Engineer: The target is a bacterial DUF6362 domain-containing protein. Its site combines several helices with a neighboring loop, and the design is a 74-residue helical minibinder.

Target: MTQWTPSLVEERLAEAAFVLKRLPEPRRQGYFSVWPEVIHSFADKVGQEPKPMRVIPSPAAISRMEETLSWTVGLDPIDGKIVWLRAYGERWKAICWTVGLQRSAAHEHWLYALCMIAFRLNGRRLNRTLSKRKVIELAGASQR

Starting binder: SLERVIRQIEILIKLLEQVGDHPQIARAAINIAALLVFEQSKDPENKERFLELGNEIVKSKNAEEVQAVLDKIQ

Structure prediction before any mutation:
């Protein structure tokens, strides 16, 4: 029912990166069994004031993050890389340096990747001869 | 189930192939894979095996090393 847009894809990837940053480390032996229980207990205590220094993602947010992990699998490696670096909050200057692209080129790769993910999630296949610019225009994302 | 865990680790390996040179993303992906394996240690028959395999994933640094551990599970 809901149509996927490049903006909605971007929002879900940013949320997934937020979750990735806040998952507990498994190096402590007890933490393997704590993930689902800690998160459920924290969410079930909504009326209690959690400590403000630590935000634990909800079970729903973890499930939504898990769904996004496969979204970049079919993209060219550079496109998948830029999408995740940006979702993780990297600044454009750092992204450009990492991938060896100028800002306009990196931004176009990023928009193209978001648009391709949205089209795939909507079940639409595109003509393989379309330029990145044309794909972005078809998705209605040229203003970004 | 173990089949679901294997498929999720395969997806995490592909994520590592794409962005594994970003240290924070790579560590997060590897940590998730380790936790998925550690969950399998709840089966008492295979507890020590999966604890050892999960610890191997924790020590892994890249997609190839995680794949090598996944191959031992199968």
């Amino acid at each position: 029912m809901t149509q996927w847009t490049p903006s909605l894809v971007e929002e879900r990837l940013a949320e997934a990166a937020f979750v990735l940053k806040r998952l507990p480390e498994p190096r402590r032996q007890g933490y393997f069994s704590v993930w689902p229980e800690v998160i459920h207990s924290f969410a079930d205590k909504v009326g209690q004031e959690p400590k403000p220094m630590r935000v634990i993602p909800s079970p729903a947010a973890i499930s939504r993050m898990e769904e996004t992990l496969s979204w970049t699998v079919g993209l060219d490696p550079i496109d998948g890389k830029i999408v995740w670096l940006r979702a993780y909050g990297e600044r454009w200057k750092a992204i450009c340096w990492t991938v060896g692209l100028q800002r306009s080129a990196a931004h176009e790769h990023w928009l193209y990747a978001l648009c391709m993910i949205a089209f795939r999630l909507n079940g639409r296949r595109l003509n393989r001869t379309l330029s990145k610019r044309k794909v972005i225009e078809l998705a209605g994302a040229s203003q970004r | 189930s173990l089949e679901r865990v294997i498929r999720q680790i395969e997806i995490l390996i592909k994520l590592l192939e794409q962005v594994g040179d970003h240290p924070q993303i790579a560590r997060a992906a590897i940590n998730i894979a380790a936790l998925l394996v550690f969950e399998q240690s709840k089966d008492p028959e295979n507890k020590e095996r999966f604890l050892e395999l999960g610890n191997e994933i924790v020590k892994s640094k890249n997609a190839e090393e995680v794949q090598a551990v996944l191959d031992k599970i199968q």

How do they meet?

Analyst: The binder's first helix lies against target Leu69, Val73 and Trp84, and the following loop reaches target Lys81 and Glu90. Its second helix runs from target Tyr88 past Leu20 to the loop around Pro26. All structures and changes in binding here are computed predictions, unconfirmed by measurement.

Engineer: The first step is Ile11His, in the first helix, where isoleucine touches target Leu69 and Ser70. What happens?

Analyst: It ranks far better and becomes the current lead. Histidine keeps those neighbors and adds target Val73, while binder Gln8 and Leu12 gain contacts. The helix may sit more snugly.

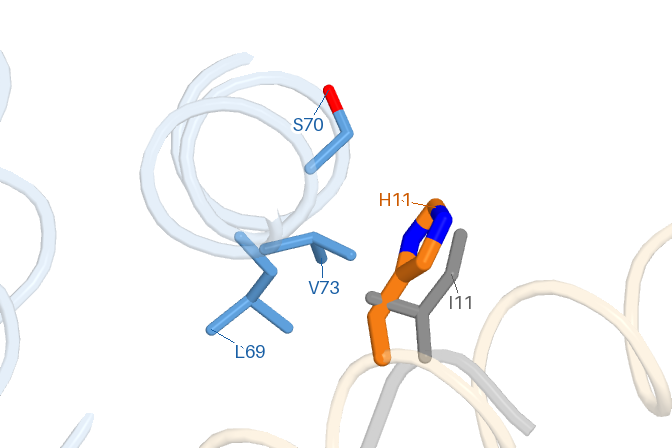
Ile11His beside target Leu69, Ser70 and Val73, with the old side chain gray, the new one orange and target residues blue. In every panel, a dashed line is a polar contact in that particular model; the description keeps to bonds found in a majority of the models.

Engineer: And Gln8Leu, a turn earlier, where glutamine rests against target Glu66?

Analyst: Predicted binding is stronger, so the edit is kept. Leucine still touches Glu66, and may suit the carbon stem of that side chain better.

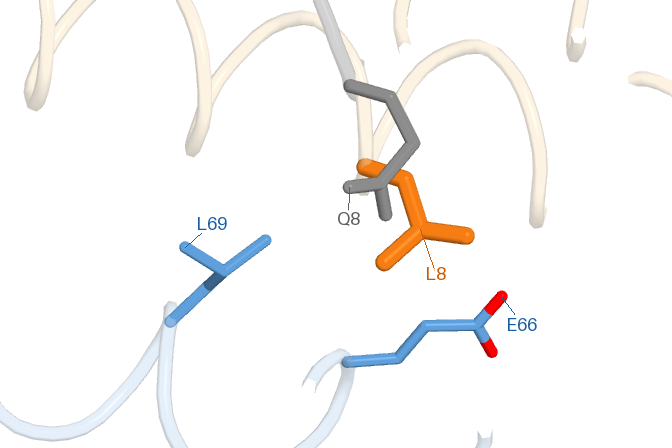
Gln8Leu with target Glu66 and Leu69.

Engineer: What about Ile25Asn? This second-helix isoleucine touches target Tyr88.

Analyst: It ranks far worse, and the binder cannot be placed reliably. A small polar amide is probably a poor substitute for hydrocarbon beside that ring.

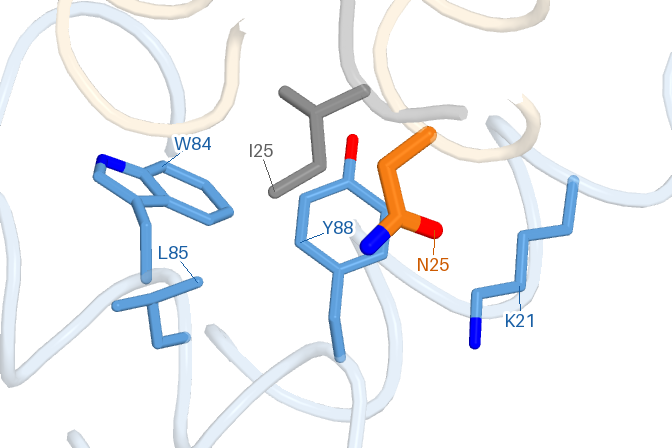
Ile25Asn with target Trp84, Leu85 and Tyr88.

Engineer: Binder Val19, ending the first helix, sits against target Lys81, Trp84 and Leu85. How does Val19Met fare?

Analyst: It underperforms in silico. Methionine has the same neighbors, but binder His22 loses its packing against target Glu90. The longer chain may nudge the binder's loop.

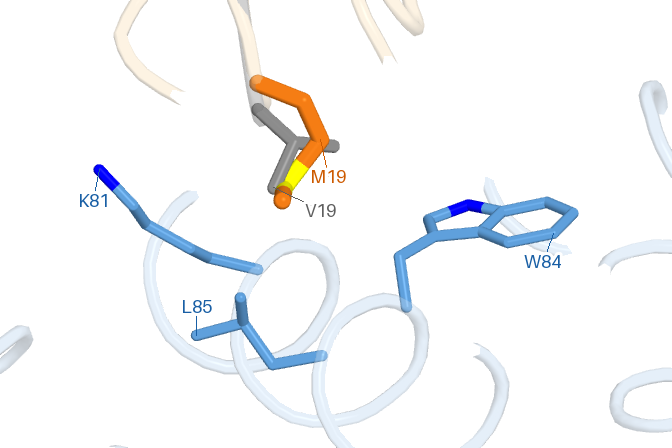
Val19Met among target Lys81, Trp84 and Leu85.

Engineer: And Asn31Tyr, where the second helix meets target Pro26?

Analyst: The predicted effect is negative. The ring adds target Glu25, while binder Leu35 loses target Ile39. Extra bulk may fit awkwardly against the target's loop.

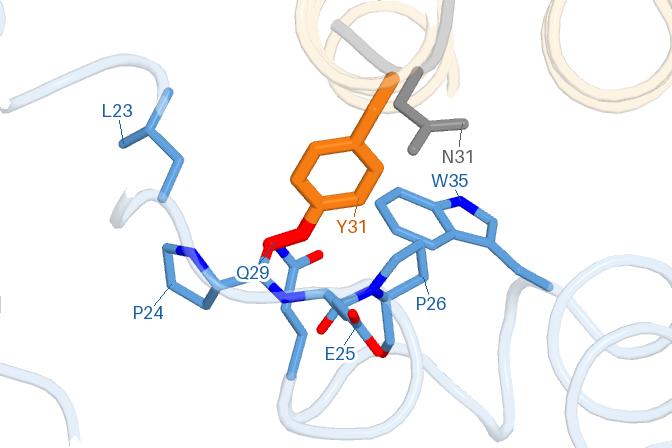
Asn31Tyr near target Glu25, Pro26 and Trp35.

Engineer: What of Val19Tyr + His22Tyr? Valine touches target Lys81, Trp84 and Leu85. The loop histidine touches target Leu85 and Tyr88 and hydrogen-bonds to Glu90.

Analyst: The pair is far less likely to bind, by the model, and no dependable arrangement emerges. Crowding or loss of the hydrogen bond could be responsible, but neither edit can be blamed alone.

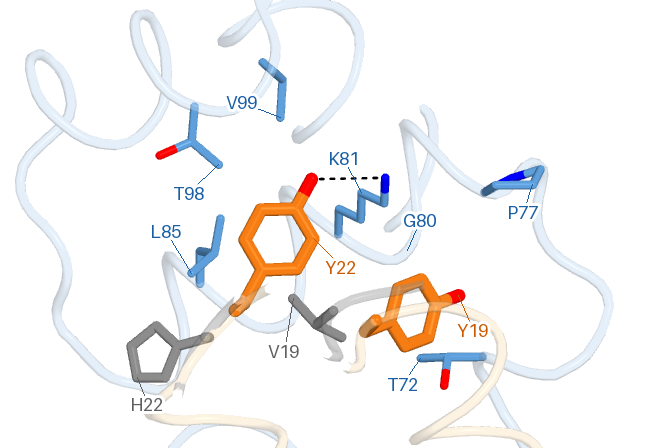
Val19Tyr + His22Tyr with target Gly80, Lys81 and Leu85.

Engineer: Binder Gln24, early in the second helix, only grazes target Tyr88. What does Gln24Phe do?

Analyst: Predicted binding is much weaker. Phenylalanine does lie against Tyr88, but binder His11 loses target Val73 and binder Leu35 loses target Ile39. Accommodating the ring may cost fit elsewhere.

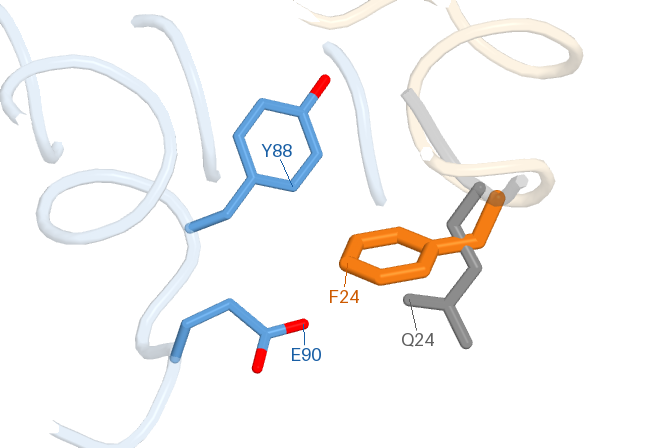
Gln24Phe beside target Tyr88 and Glu90.

Engineer: And Gln18Ile + Asp21Glu? The first-helix glutamine hydrogen-bonds to the backbone of target Thr72, and the loop aspartate forms a salt bridge with target Lys81.

Analyst: This step ranks far worse, with no trustworthy placement. Isoleucine's side chain cannot hydrogen-bond, and glutamate holds its charge farther out. Either could matter.

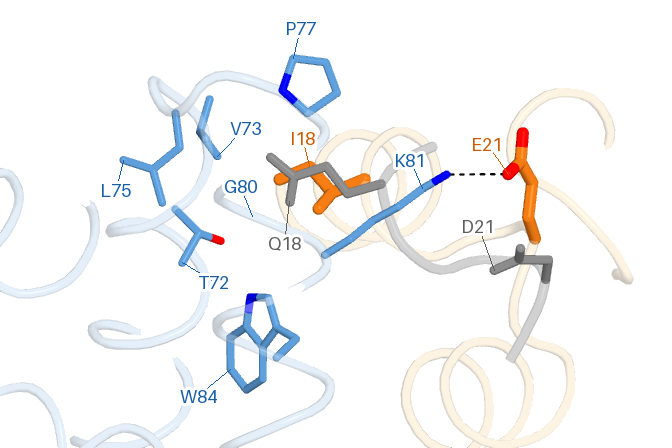
Gln18Ile + Asp21Glu near target Thr72, Lys81 and Trp84.

Engineer: How about Ile25Phe + Leu35Ser, both in the second helix? Isoleucine touches target Tyr88, and leucine touches target Trp35 and Ile39.

Analyst: The pair underperforms heavily in silico. Phenylalanine reaches target Leu20, Trp84 and Tyr88, while binder Val19 loses Trp84. Serine retains only target Trp35. The ring may compete for space as serine gives up packing, though their effects are not separated.

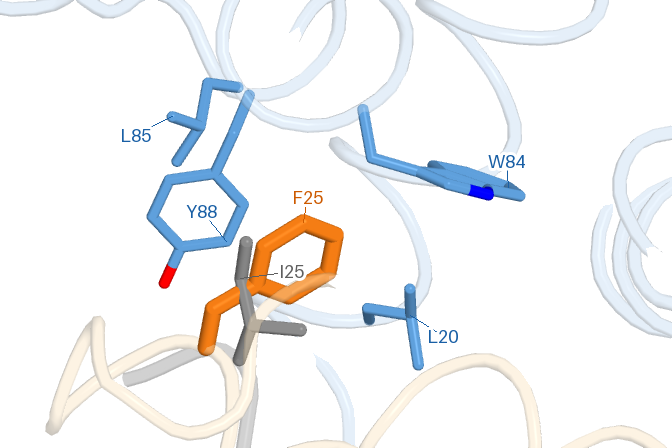
Ile25Phe among target Leu20, Trp84 and Tyr88.

Engineer: And Arg4Met + Ile25Tyr? The first-helix arginine forms a salt bridge with target Glu66, and the isoleucine again starts against target Tyr88.

Analyst: The predicted effect is strongly negative. Methionine finds no lasting contact, and tyrosine touches target Leu85 and Tyr88. The binder shifts, and its His22 loses the hydrogen bond to target Glu90. Lost charge, added bulk or both may be responsible.

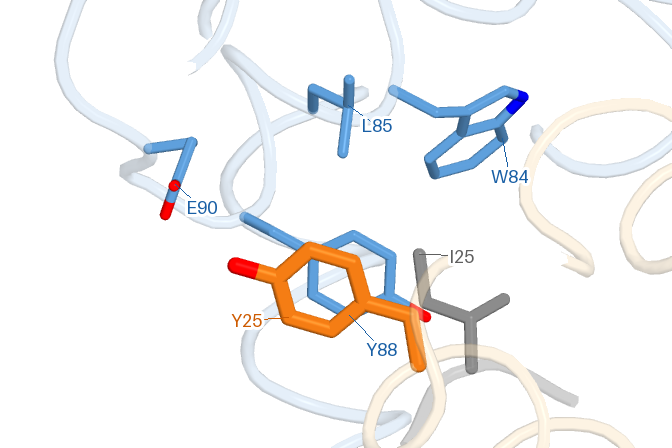
Ile25Tyr with target Leu85, Tyr88 and Glu90.

Engineer: The current lead has Leu8 against target Glu66. What happens with Leu8Arg?

Analyst: It ranks far worse. Arginine forms a salt bridge with Glu66, but binder Arg4 loses its own. The binder moves, taking its His11 off target Ser70 and Val73. The new charge appears to displace an existing partner.

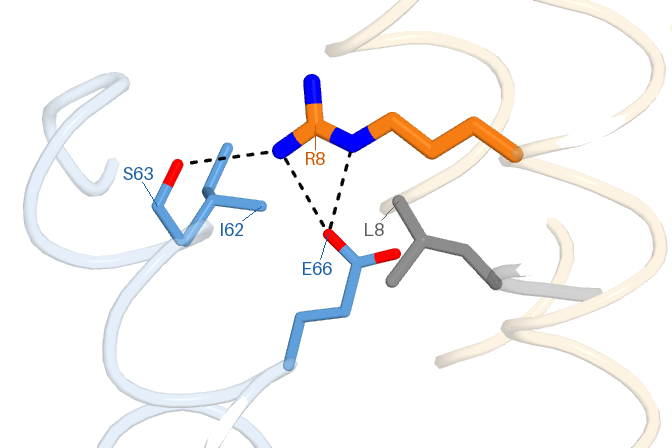
Leu8Arg near target Ile62, Ser63 and Glu66.

Engineer: And Asn31Leu, replacing the asparagine against target Pro26?

Analyst: Predicted binding is far weaker. Leucine keeps Pro26 and adds target Trp35, so the contacts do not explain the drop. Together with the tyrosine result, it suggests a preference for a small polar residue here.

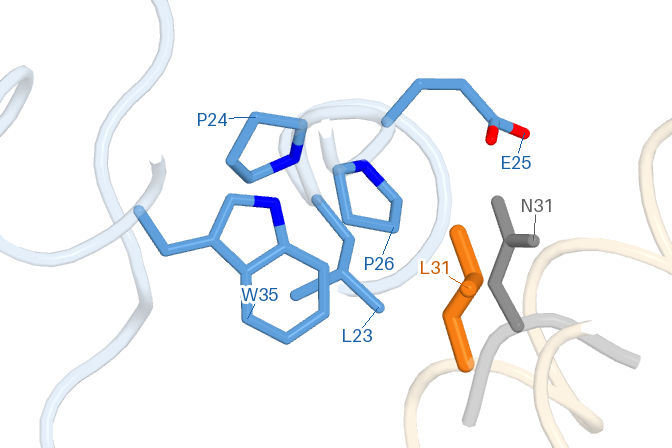
Asn31Leu beside target Pro26 and Trp35.

Engineer: In the third helix, binder Val58 also touches target Pro26. What about Val58Leu?

Analyst: It ranks about the same and is not kept. Leucine retains Pro26, so this position seems to tolerate a little more bulk.

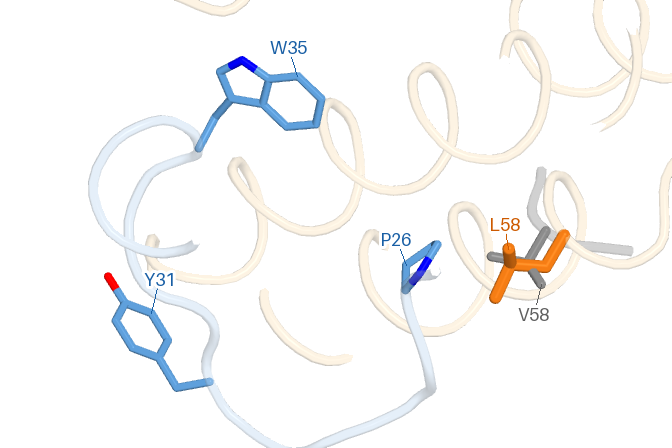
Val58Leu with target Pro26, Tyr31 and Trp35.

Engineer: How does Ala28Asp + Ile32Tyr fare? In the second helix, alanine touches target Leu20, and isoleucine touches target Leu20 and Leu23.

Analyst: It outperforms the current lead in silico, and both edits carry forward. The old neighbors remain. Aspartate adds a hydrogen bond to target Tyr88, while tyrosine reaches target Met65 and hydrogen-bonds to Glu66. Elsewhere, binder His11 loses target Val73. Adding polar bonds while preserving local packing probably helps, but the credit belongs to the pair.

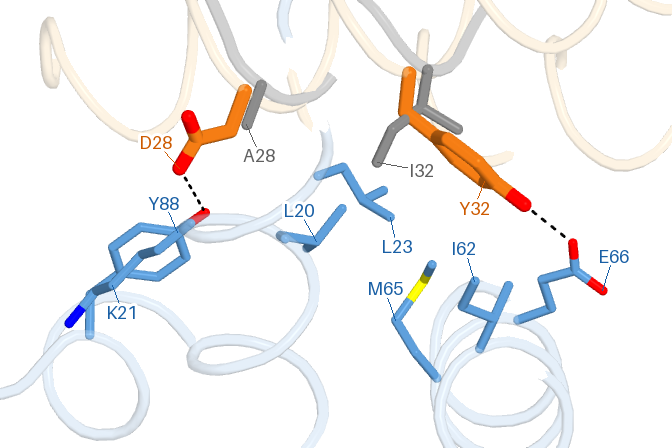
Ala28Asp + Ile32Tyr among target Leu20, Leu23, Met65, Glu66 and Tyr88.

Engineer: Binder Leu35 now touches target Leu23, Pro26 and Tyr31. What does Leu35Asn do?

Analyst: The predicted effect is roughly neutral, and leucine stays. Asparagine keeps Pro26 and hydrogen-bonds to the backbone of target Pro24, perhaps offsetting the lost packing.

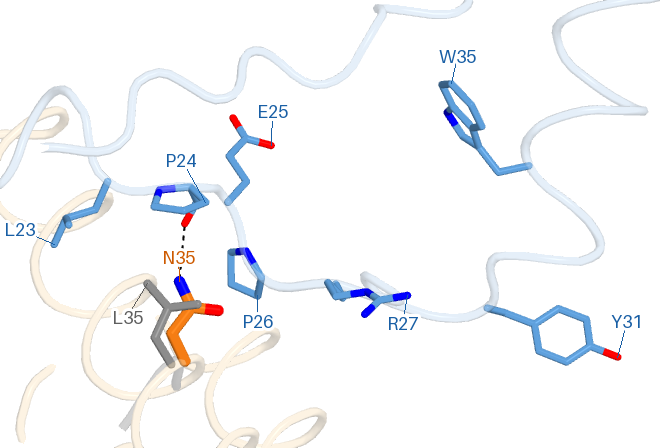
Leu35Asn near target Leu23, Pro24, Pro26 and Tyr31.

Engineer: And His11Ile, restoring the starting residue where histidine touches target Leu69 and Ser70?

Analyst: It ranks about level, so histidine remains. Isoleucine makes the same contacts. Histidine's earlier advantage may have depended on reaching target Val73, which it no longer does in the current lead.

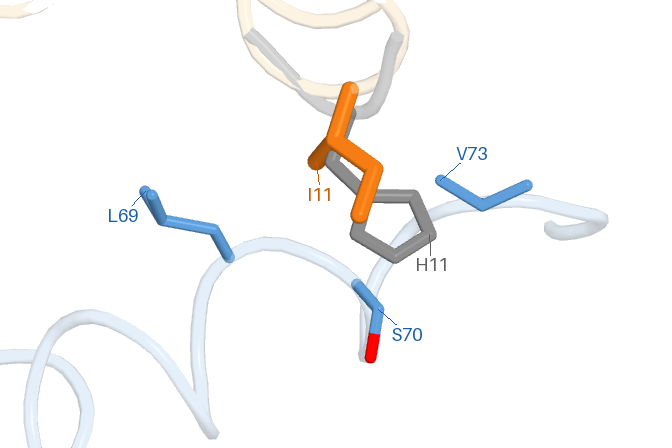
His11Ile beside target Leu69, Ser70 and Val73.

Engineer: What about Val19Ile, at the valine against target Lys81, Trp84 and Leu85?

Analyst: Predicted binding is essentially unchanged, and valine stays. Isoleucine keeps Lys81 and Leu85 but loses Trp84. Its valine-like branching may be easier to accommodate than methionine's length.

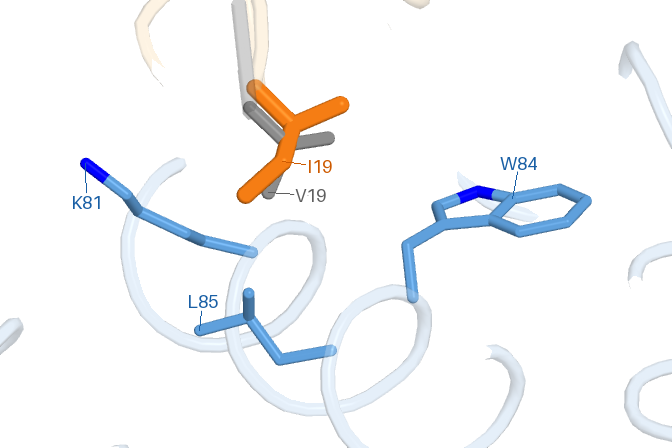
Val19Ile among target Lys81, Trp84 and Leu85.

Engineer: And His11Ile + Ser41Ala? Histidine touches target Leu69 and Ser70, while the second-helix serine has no consistent target contact.

Analyst: The pair is about as likely to bind, by the model, and is not kept. Isoleucine retains those neighbors and alanine stays off the interface. Binder Gln18 loses its hydrogen bond to the side chain of target Thr72, apparently at little cost.

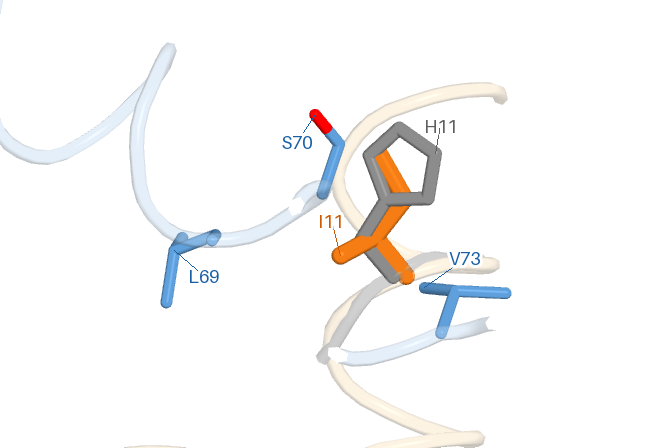
His11Ile with target Leu69, Ser70 and Val73.

Engineer: Which design ranks best overall?

Analyst: The one carrying Gln8Leu + Ile11His + Ala28Asp + Ile32Tyr. It ranks far better than the start, and its interface is predicted with confidence.

Final binder: SLERVIRLIEHLIKLLEQVGDHPQIARDAINYAALLVFEQSKDPENKERFLELGNEIVKSKNAEEVQAVLDKIQ

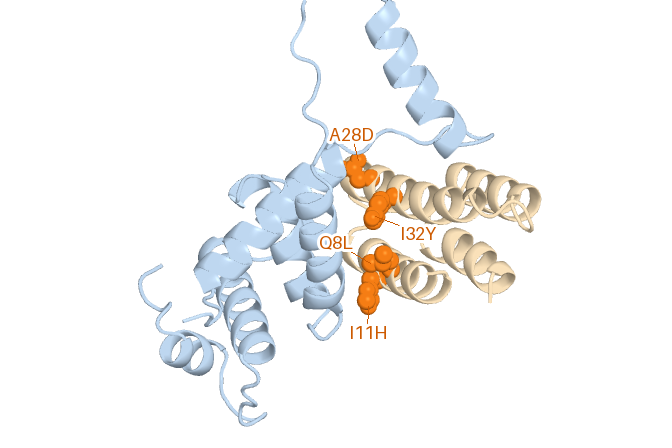
The final complex, with the target pale blue, the binder pale orange and side chains that differ from the start as orange spheres.

Engineer: What does this target want from a binder?

Analyst: In the binder's first helix, the predictions favor Leu8 against target Glu66, leaving the salt bridge to binder Arg4. Position 11 takes histidine or isoleucine once binder Asp28 and Tyr32 are present. Position 19 suits valine or isoleucine beside target Lys81 and Leu85. The best design also keeps Gln18, Asp21 and His22 paired with target Thr72, Lys81 and Glu90, respectively, although their individual contributions are unresolved.

In the second helix, they favor Ile25 against target Tyr88 and Asn31 against target Pro26, with binder Asp28 and Tyr32 together hydrogen-bonding to target Tyr88 and Glu66. Binder position 35 accepts leucine or asparagine, and 58, in the third helix, valine or leucine.

The predictions disfavor arginine at binder position 8, methionine at 19, phenylalanine at 24, asparagine at 25, and leucine or tyrosine at 31. Aromatic rings at 19, 22 and 25 are suspect, though seen only in paired edits. An added contact alone is a poor guide, because several variants that gain contacts rank worse.